Side-chain preferences of a minibinder against a GntR-type protein

A valine on a helical face of the target, with arginines close by, marks a site where a greasy patch runs straight into charge. The target is an HTH GntR-type domain-containing protein from Micrococcales, and the binder is a 64-residue, three-helix miniprotein. All structures and effects described here are computed predictions, untested by experiment.

Target sequence: MAGIDVVRERRTRSDDVYRRLRDAIVDGELRPGERLRDAELAESLGASATPVRHALARLAEQGLVEMHRNSATRVAPLDLDHIRDAIALFGDSWIGSVRHAMPHVQEDDVAYLVELTDDMSAAGRARDVLAYGVALRTIAIGFARLEGNALRESVIELLGPQIRRFTQRSAGSFDWAANERSTREIREAIVRRDAVQTRAALVILFDDVLPGVVDRTAARAR

Starting binder: MRRRFRGRLPDSLFDDYELLGRHYGVPEEEIDEMEEAFEERDDETSDALYDWILSIVRKYIYRR

In silico complex, binder last:
Amino acid sequence: MAGIDVVRERRTRSDDVYRRLRDAIVDGELRPGERLRDAELAESLGASATPVRHALARLAEQGLVEMHRNSATRVAPLDLDHIRDAIALFGDSWIGSVRHAMPHVQEDDVAYLVELTDDMSAAGRARDVLAYGVALRTIAIGFARLEGNALRESVIELLGPQIRRFTQRSAGSFDWAANERSTREIREAIVRRDAVQTRAALVILFDDVLPGVVDRTAARAR
Amino acid sequence: MRRRFRGRLPDSLFDDYELLGRHYGVPEEEIDEMEEAFEERDDETSDALYDWILSIVRKYIYRR
């Protein structure tokens, strides 16, 4: 009697509340800087305060919520200087991994990496920022793992959600032609297992193409 | 040395695939199956889990 229900009950109310709040923040329904009150959220979500507090803590760990001992809990602001710094650190971390990771790239790794770059190109043709970002992050984490550097992997994981929230809300600022050129260069470099070419392609992406999204977003906000 | 592009799928990357799947209408039943498999993952099964997750996401996302 309880076996099937037990499998479904492994999902806690905290996880359900987390996803609903995460999605509301990413979609902008809960606006940057908006105050978040446990009781109001609990009432709106049909949940108790405990799973709401746990979800907010998880979102704070991801940089999507600001939660401080002596101040109101808020949706994290979209601070463009912070986002620019996050993009730079993400890029530096991945670029730094390439020399160390490339000797460990096997033939089947190349196949998976190529498929992921093809996913990036398909996302670009659809102007799908979310799909583009997921494929890009999957590759970056893979390089950190091939390097065997858990600290680098942790940095990339920390920065990903914050960059994703920005890019989701700034899709109109993307230069998809420039993105596609960088994606093709990354793909070609990976096929050749060429660490120098890979680093060069990533430098263009993280020093020019992605900061260009921030710059255009900032210009549009004036 | 056993260094691999794919290994244990990290929580944040699984969150991304789950978010992407929900955004594009992957049925909740399939999301639940992905979560169950993710909770039981280990290094030896991670390649198969990764392939399975990508196949589900690609089926729904690139059909749009």

The binder lays its first helix across that valine, Val134, and the target's neighbouring Leu130 and Thr138. Its N-terminal loop runs past target Tyr112 and Arg145, and its third helix reaches target Glu115 and Asp119. Each variant is compared with its parent, the best design up to that point.

Methionine in place of Glu35, in the second helix, is predicted to leave binding about the same. A salt bridge to target Arg11 goes, but so does a repulsion from target Asp15, and the methionine rests against that aspartate and Arg19. Loss and gain may cancel, and the parent stays.

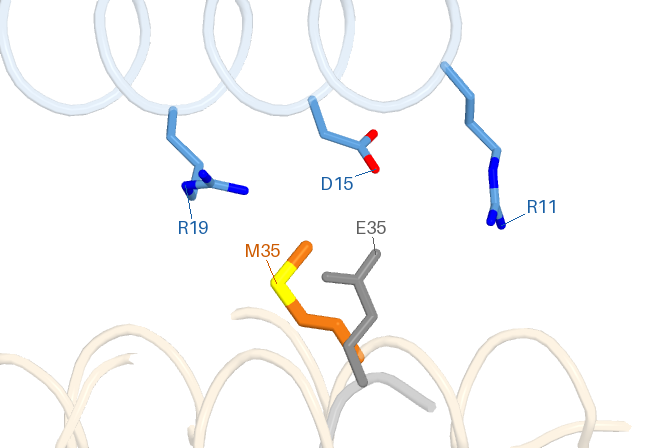
Methionine in place of Glu35 near target Arg11, Asp15 and Arg19, with the old side chain gray, the new one orange and target residues blue. Only one of the repeated predictions is pictured each time, with dashes for its possible hydrogen bonds; the text follows the consensus of the predictions, so the two can differ.

With isoleucine in place of Leu19, in the first helix, the design is predicted to bind far more tightly. Isoleucine keeps leucine's contacts with target Arg22, Leu130 and Arg164 and adds Val26. Branching nearer the backbone may fit this patch better. This variant becomes the parent.

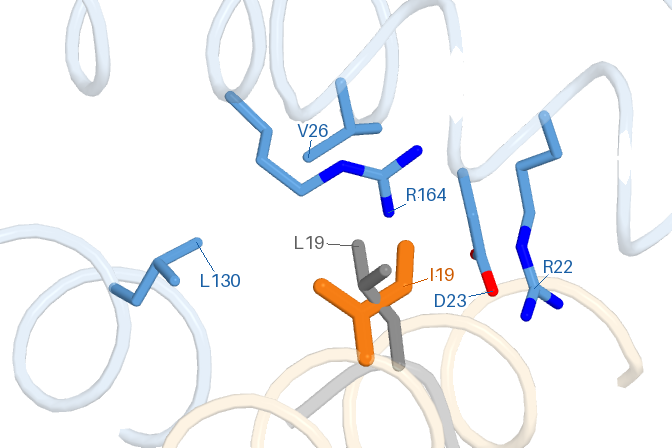
Isoleucine in place of Leu19 among target Arg22, Val26, Leu130 and Arg164.

Methionine in place of Glu29 and aspartate in place of Glu39 are together predicted to be harmless, with no gain to carry forward. Both sit in the second helix, where position 29 makes no lasting contact either way and position 39 still holds a negative charge near target Asp15.

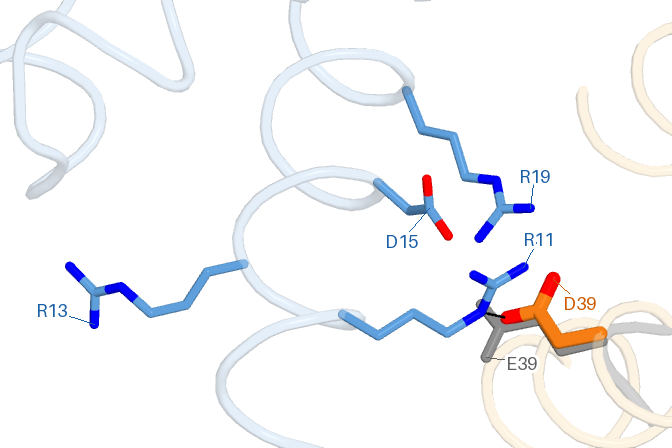
Aspartate in place of Glu39 near target Arg11, Asp15 and Arg19.

Glutamine in place of Glu35 makes little difference to predicted binding and is not kept. The amide still lies against target Arg19 but gives up the salt bridge to it, suggesting that this charge pair is worth little.

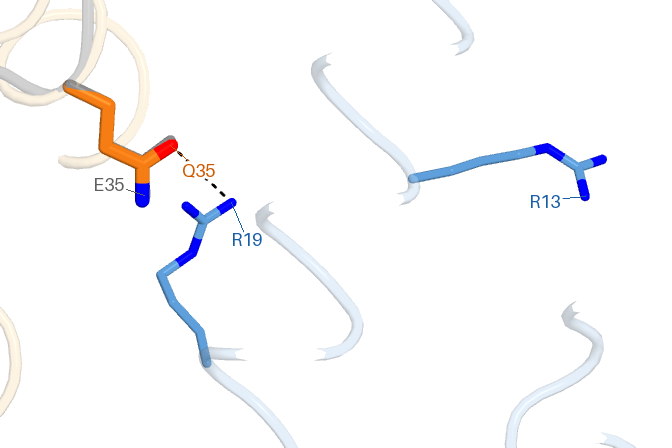
Glutamine in place of Glu35 beside target Arg13 and Arg19.

Leucine in place of Tyr24, at the end of the first helix, is expected to give a weaker binder. Tyrosine leans on target Asp128 and hydrogen-bonds to it, whereas leucine has no hydroxyl and hardly reaches. Binder His23 picks up a bond to Asp128, apparently without making up the loss.

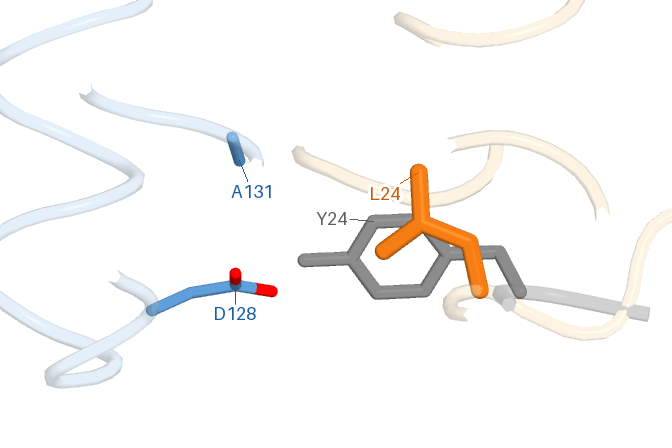
Leucine in place of Tyr24 near target Asp128 and Ala131.

Pairing leucine in place of Tyr24 with leucine in place of Ile61 is predicted to be helpful. Leu24 again only grazes target Asp128, and binder His23 again bonds to it. In the third helix, position 61 moves from target Ala131 to Asp119 and Ala122. Since Leu24 alone is unfavourable, the gain probably comes from Leu61 and its new packing. Both mutations pass into the parent.

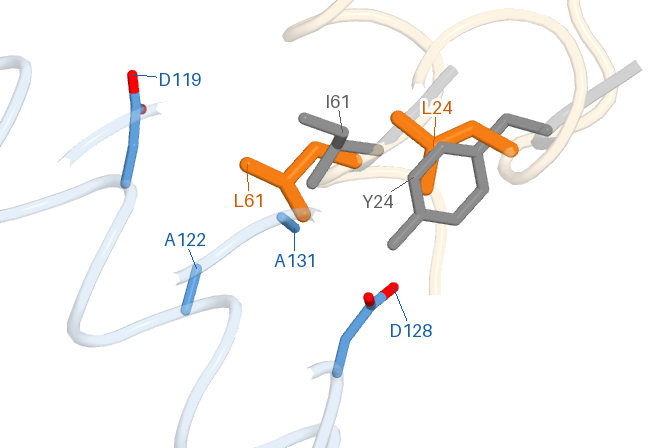
Leucines in place of Ile61 and Tyr24 with target Asp119, Ala122, Asp128 and Ala131.

Alanine in place of Ser12 and tyrosine in place of Phe14, early in the first helix, are predicted to be neutral as a pair. Alanine sits against target Glu157 as serine does, and the tyrosine merely brushes target Arg19 from a position that previously had no stable contact. Neither is kept.

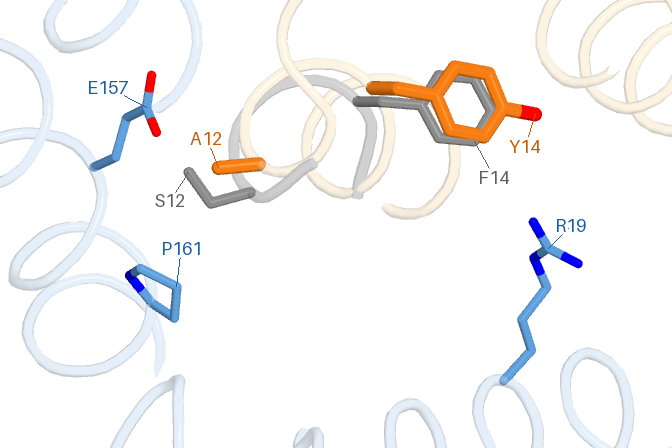
Alanine in place of Ser12 and tyrosine in place of Phe14 near target Arg19, Glu157 and Pro161.

The variant with methionine in place of His23 is expected to be a much weaker binder. Histidine packs against target Asp128 and Leu130 and hydrogen-bonds to the aspartate, while methionine only skims Leu130 and Gln168. With Tyr24 already gone, this end of the binder's first helix likely depends on histidine as its donor.

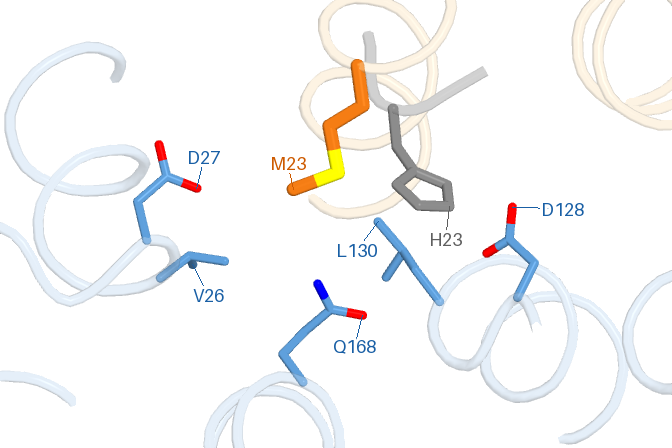
Methionine in place of His23 near target Asp128, Leu130 and Gln168.

Leucine in place of Tyr17, together with aspartate in place of Glu35, is predicted to be very harmful. In the first helix, leucine still touches target Val134 but cannot make tyrosine's hydrogen bond to Thr138. The aspartate keeps a salt bridge to target Arg19 and loses the one to Arg11. Earlier tolerance at position 35 points toward the tyrosine, though the effects are not separated.

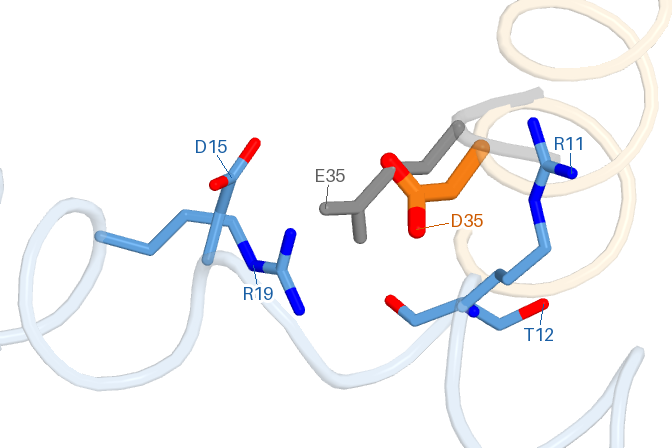
Aspartate in place of Glu35 near target Arg11, Asp15 and Arg19.

Valine in place of Glu18 is predicted to be harmless. This first-helix glutamate forms salt bridges with target Arg19 and Arg22, and valine has no lasting contact at all. Perhaps those charge pairs barely repay the cost of shedding water. The parent is unchanged.

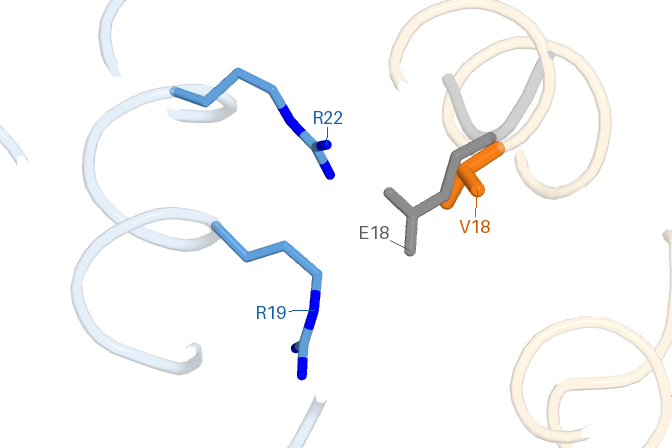
Valine in place of Glu18 beside target Arg19 and Arg22.

With tyrosine in place of Ser12, the design is predicted to bind more weakly. Serine touches only target Glu157, while the ring also reaches Ile141 and hydrogen-bonds to Glu153. These added contacts do not explain the decline, and serine stays.

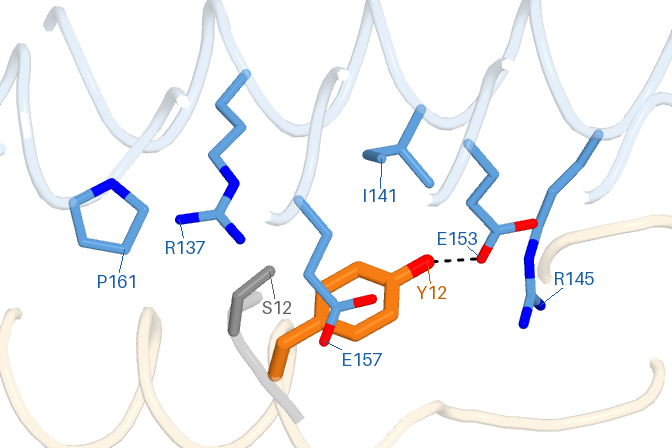
Tyrosine in place of Ser12 among target Ile141, Glu153 and Glu157.

Phenylalanine in place of Tyr50, in the third helix, is expected to make a stronger binder. The tyrosine only grazes target Tyr112, whereas phenylalanine settles against Thr138. Without a hydroxyl to satisfy, the ring can presumably tuck further into the interface. The mutation is carried forward.

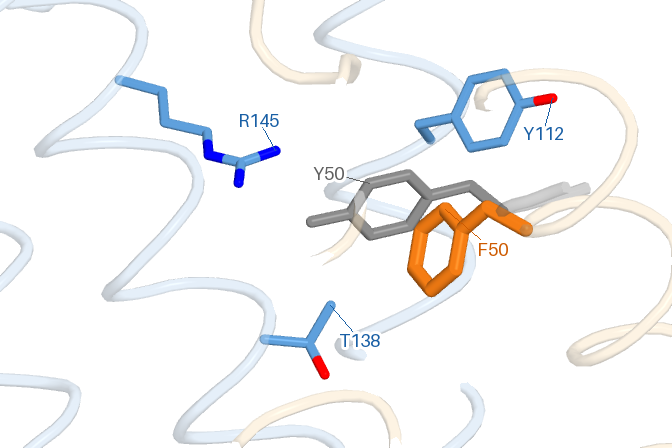
Phenylalanine in place of Tyr50 near target Tyr112, Thr138 and Arg145.

Leucine in place of Ile19, with asparagine in place of Glu40, leaves predicted binding about level. Leucine keeps target Leu130 but trades Arg22 and Val26 for Asp23, and the asparagine hydrogen-bonds to target Arg10 from a previously idle second-helix position. That bond may offset the reversion, or isoleucine may matter less in this background. The parent keeps Ile19 and Glu40.

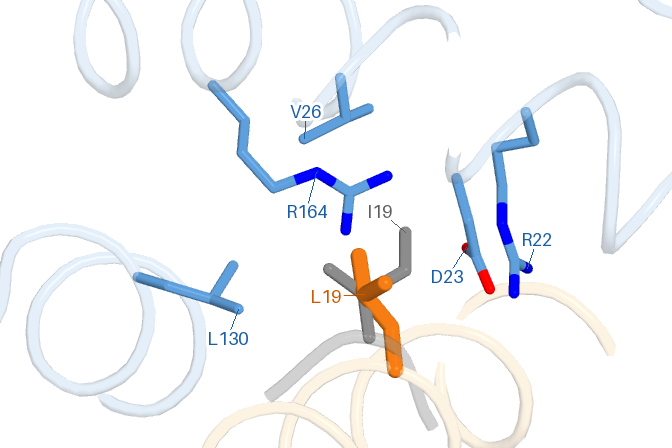
Leucine in place of Ile19 among target Arg22, Asp23, Val26 and Leu130.

Tyrosine in place of Asp16, combined with alanine in place of Glu35, is predicted to be harmful. From the first helix, the aspartate rests on target Val134 and forms salt bridges with Arg137 and Arg164. Tyrosine touches the same residues but carries no charge, which seems a likelier cause than alanine's lost contact with target Arg19.

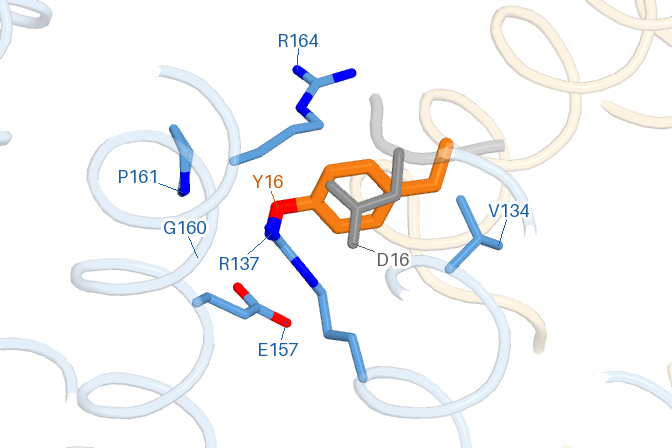
Tyrosine in place of Asp16 against target Val134, Arg137 and Arg164.

A variant with glutamate in place of Ser12 and valine in place of Asp16 is predicted to bind far more weakly. It cannot be placed reliably on the target, so its contacts are unknown. Judging from the parent, it would put an acid beside target Glu157 and deprive Arg137 and Arg164 of their partner, and either could hurt.

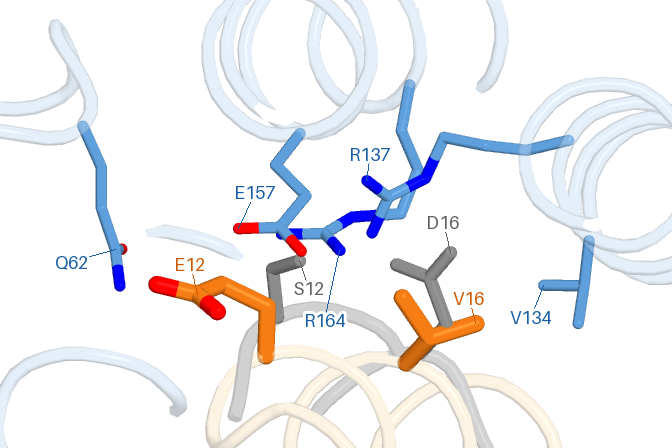
Valine in place of Asp16 and glutamate in place of Ser12, laid onto the parent's pose near target Arg137, Glu157 and Arg164.

Asparagine in place of Gly7 and proline in place of Arg58 are together expected to yield a weaker binder. Position 7, in the loop, gains a backbone hydrogen bond to target Arg145, but position 58 loses its salt bridges to target Glu115 and Asp119. Proline may also distort the third helix, since binder Phe50, Leu61 and Tyr62 all lose contacts.

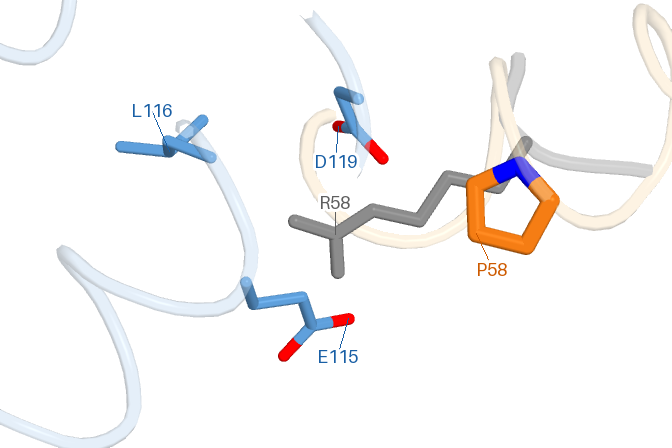
Proline in place of Arg58 near target Glu115, Leu116 and Asp119.

Glutamate in place of the binder's Asp15, with alanine in place of Asp16, is predicted to be severely harmful. The modelled complex is too uncertain to read. In the parent, Asp15 hydrogen-bonds to target Tyr18 and pairs with target Arg22, so a longer acid might fit poorly, and alanine again removes the charge facing target Arg137 and Arg164.

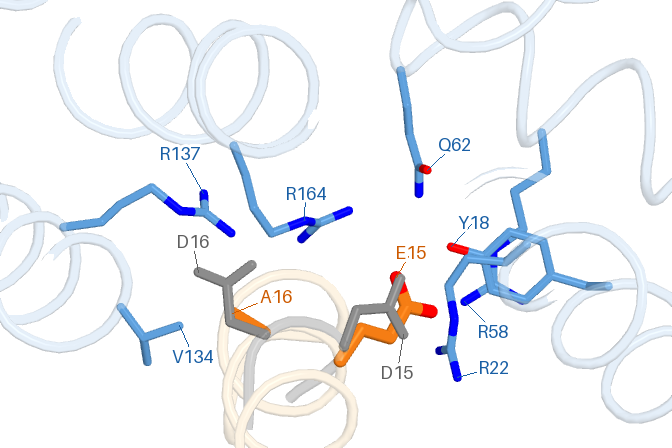
Alanine in place of Asp16 and glutamate in place of Asp15, laid onto the parent's pose near target Tyr18, Arg22, Arg137 and Arg164.

With leucine in place of Tyr17 and aspartate in place of Glu18, the design is expected to be a far weaker binder. Leucine loses the hydrogen bond to target Thr138 and scarcely reaches Val134, while aspartate keeps target Arg22 but lets go of Arg19. Because position 18 tolerates valine, suspicion again falls on the missing tyrosine.

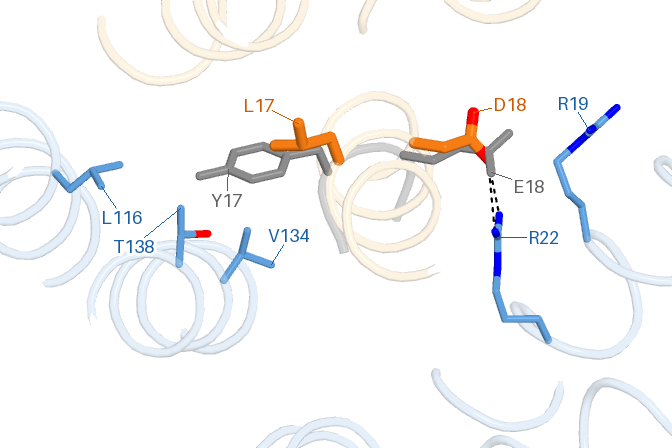
Aspartate in place of Glu18 and leucine in place of Tyr17 near target Arg19, Arg22, Val134 and Thr138.

The best design carries Ile19, Leu24, Phe50 and Leu61. It is predicted to bind far more tightly than the starting binder, and its interface is modelled with confidence.

Final binder: MRRRFRGRLPDSLFDDYEILGRHLGVPEEEIDEMEEAFEERDDETSDALFDWILSIVRKYLYRR

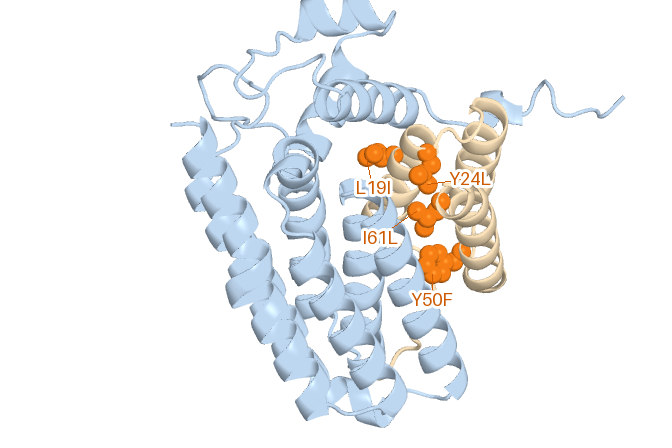
The whole final complex, with the target pale blue, the binder pale orange and the side chains that differ from the start as orange spheres.

The predictions favour a first helix that covers target Val26, Leu130 and Val134 with nonpolar side chains and supplies polar partners around them. That means isoleucine at binder position 19 and histidine at 23 to bond with target Asp128. Aspartate at 16, facing target Arg137 and Arg164, and tyrosine at 17, bonded to target Thr138, also appear important, although each is only ever mutated alongside another residue. In the third helix, the preferred side chains are phenylalanine at 50, leucine at 61 and probably arginine at 58, opposite target Glu115 and Asp119. Binder Phe5, Leu13, Leu20 and Tyr62 also line the interface but are never varied.

Binder positions 18 and 35 can lose their charge at little predicted cost, and Leu24 looks like a passenger that is unfavourable on its own. The changes to avoid are removing the acid at 16, losing the hydrogen-bonding rings at 17 or 23, and putting tyrosine at 12 or proline at 58.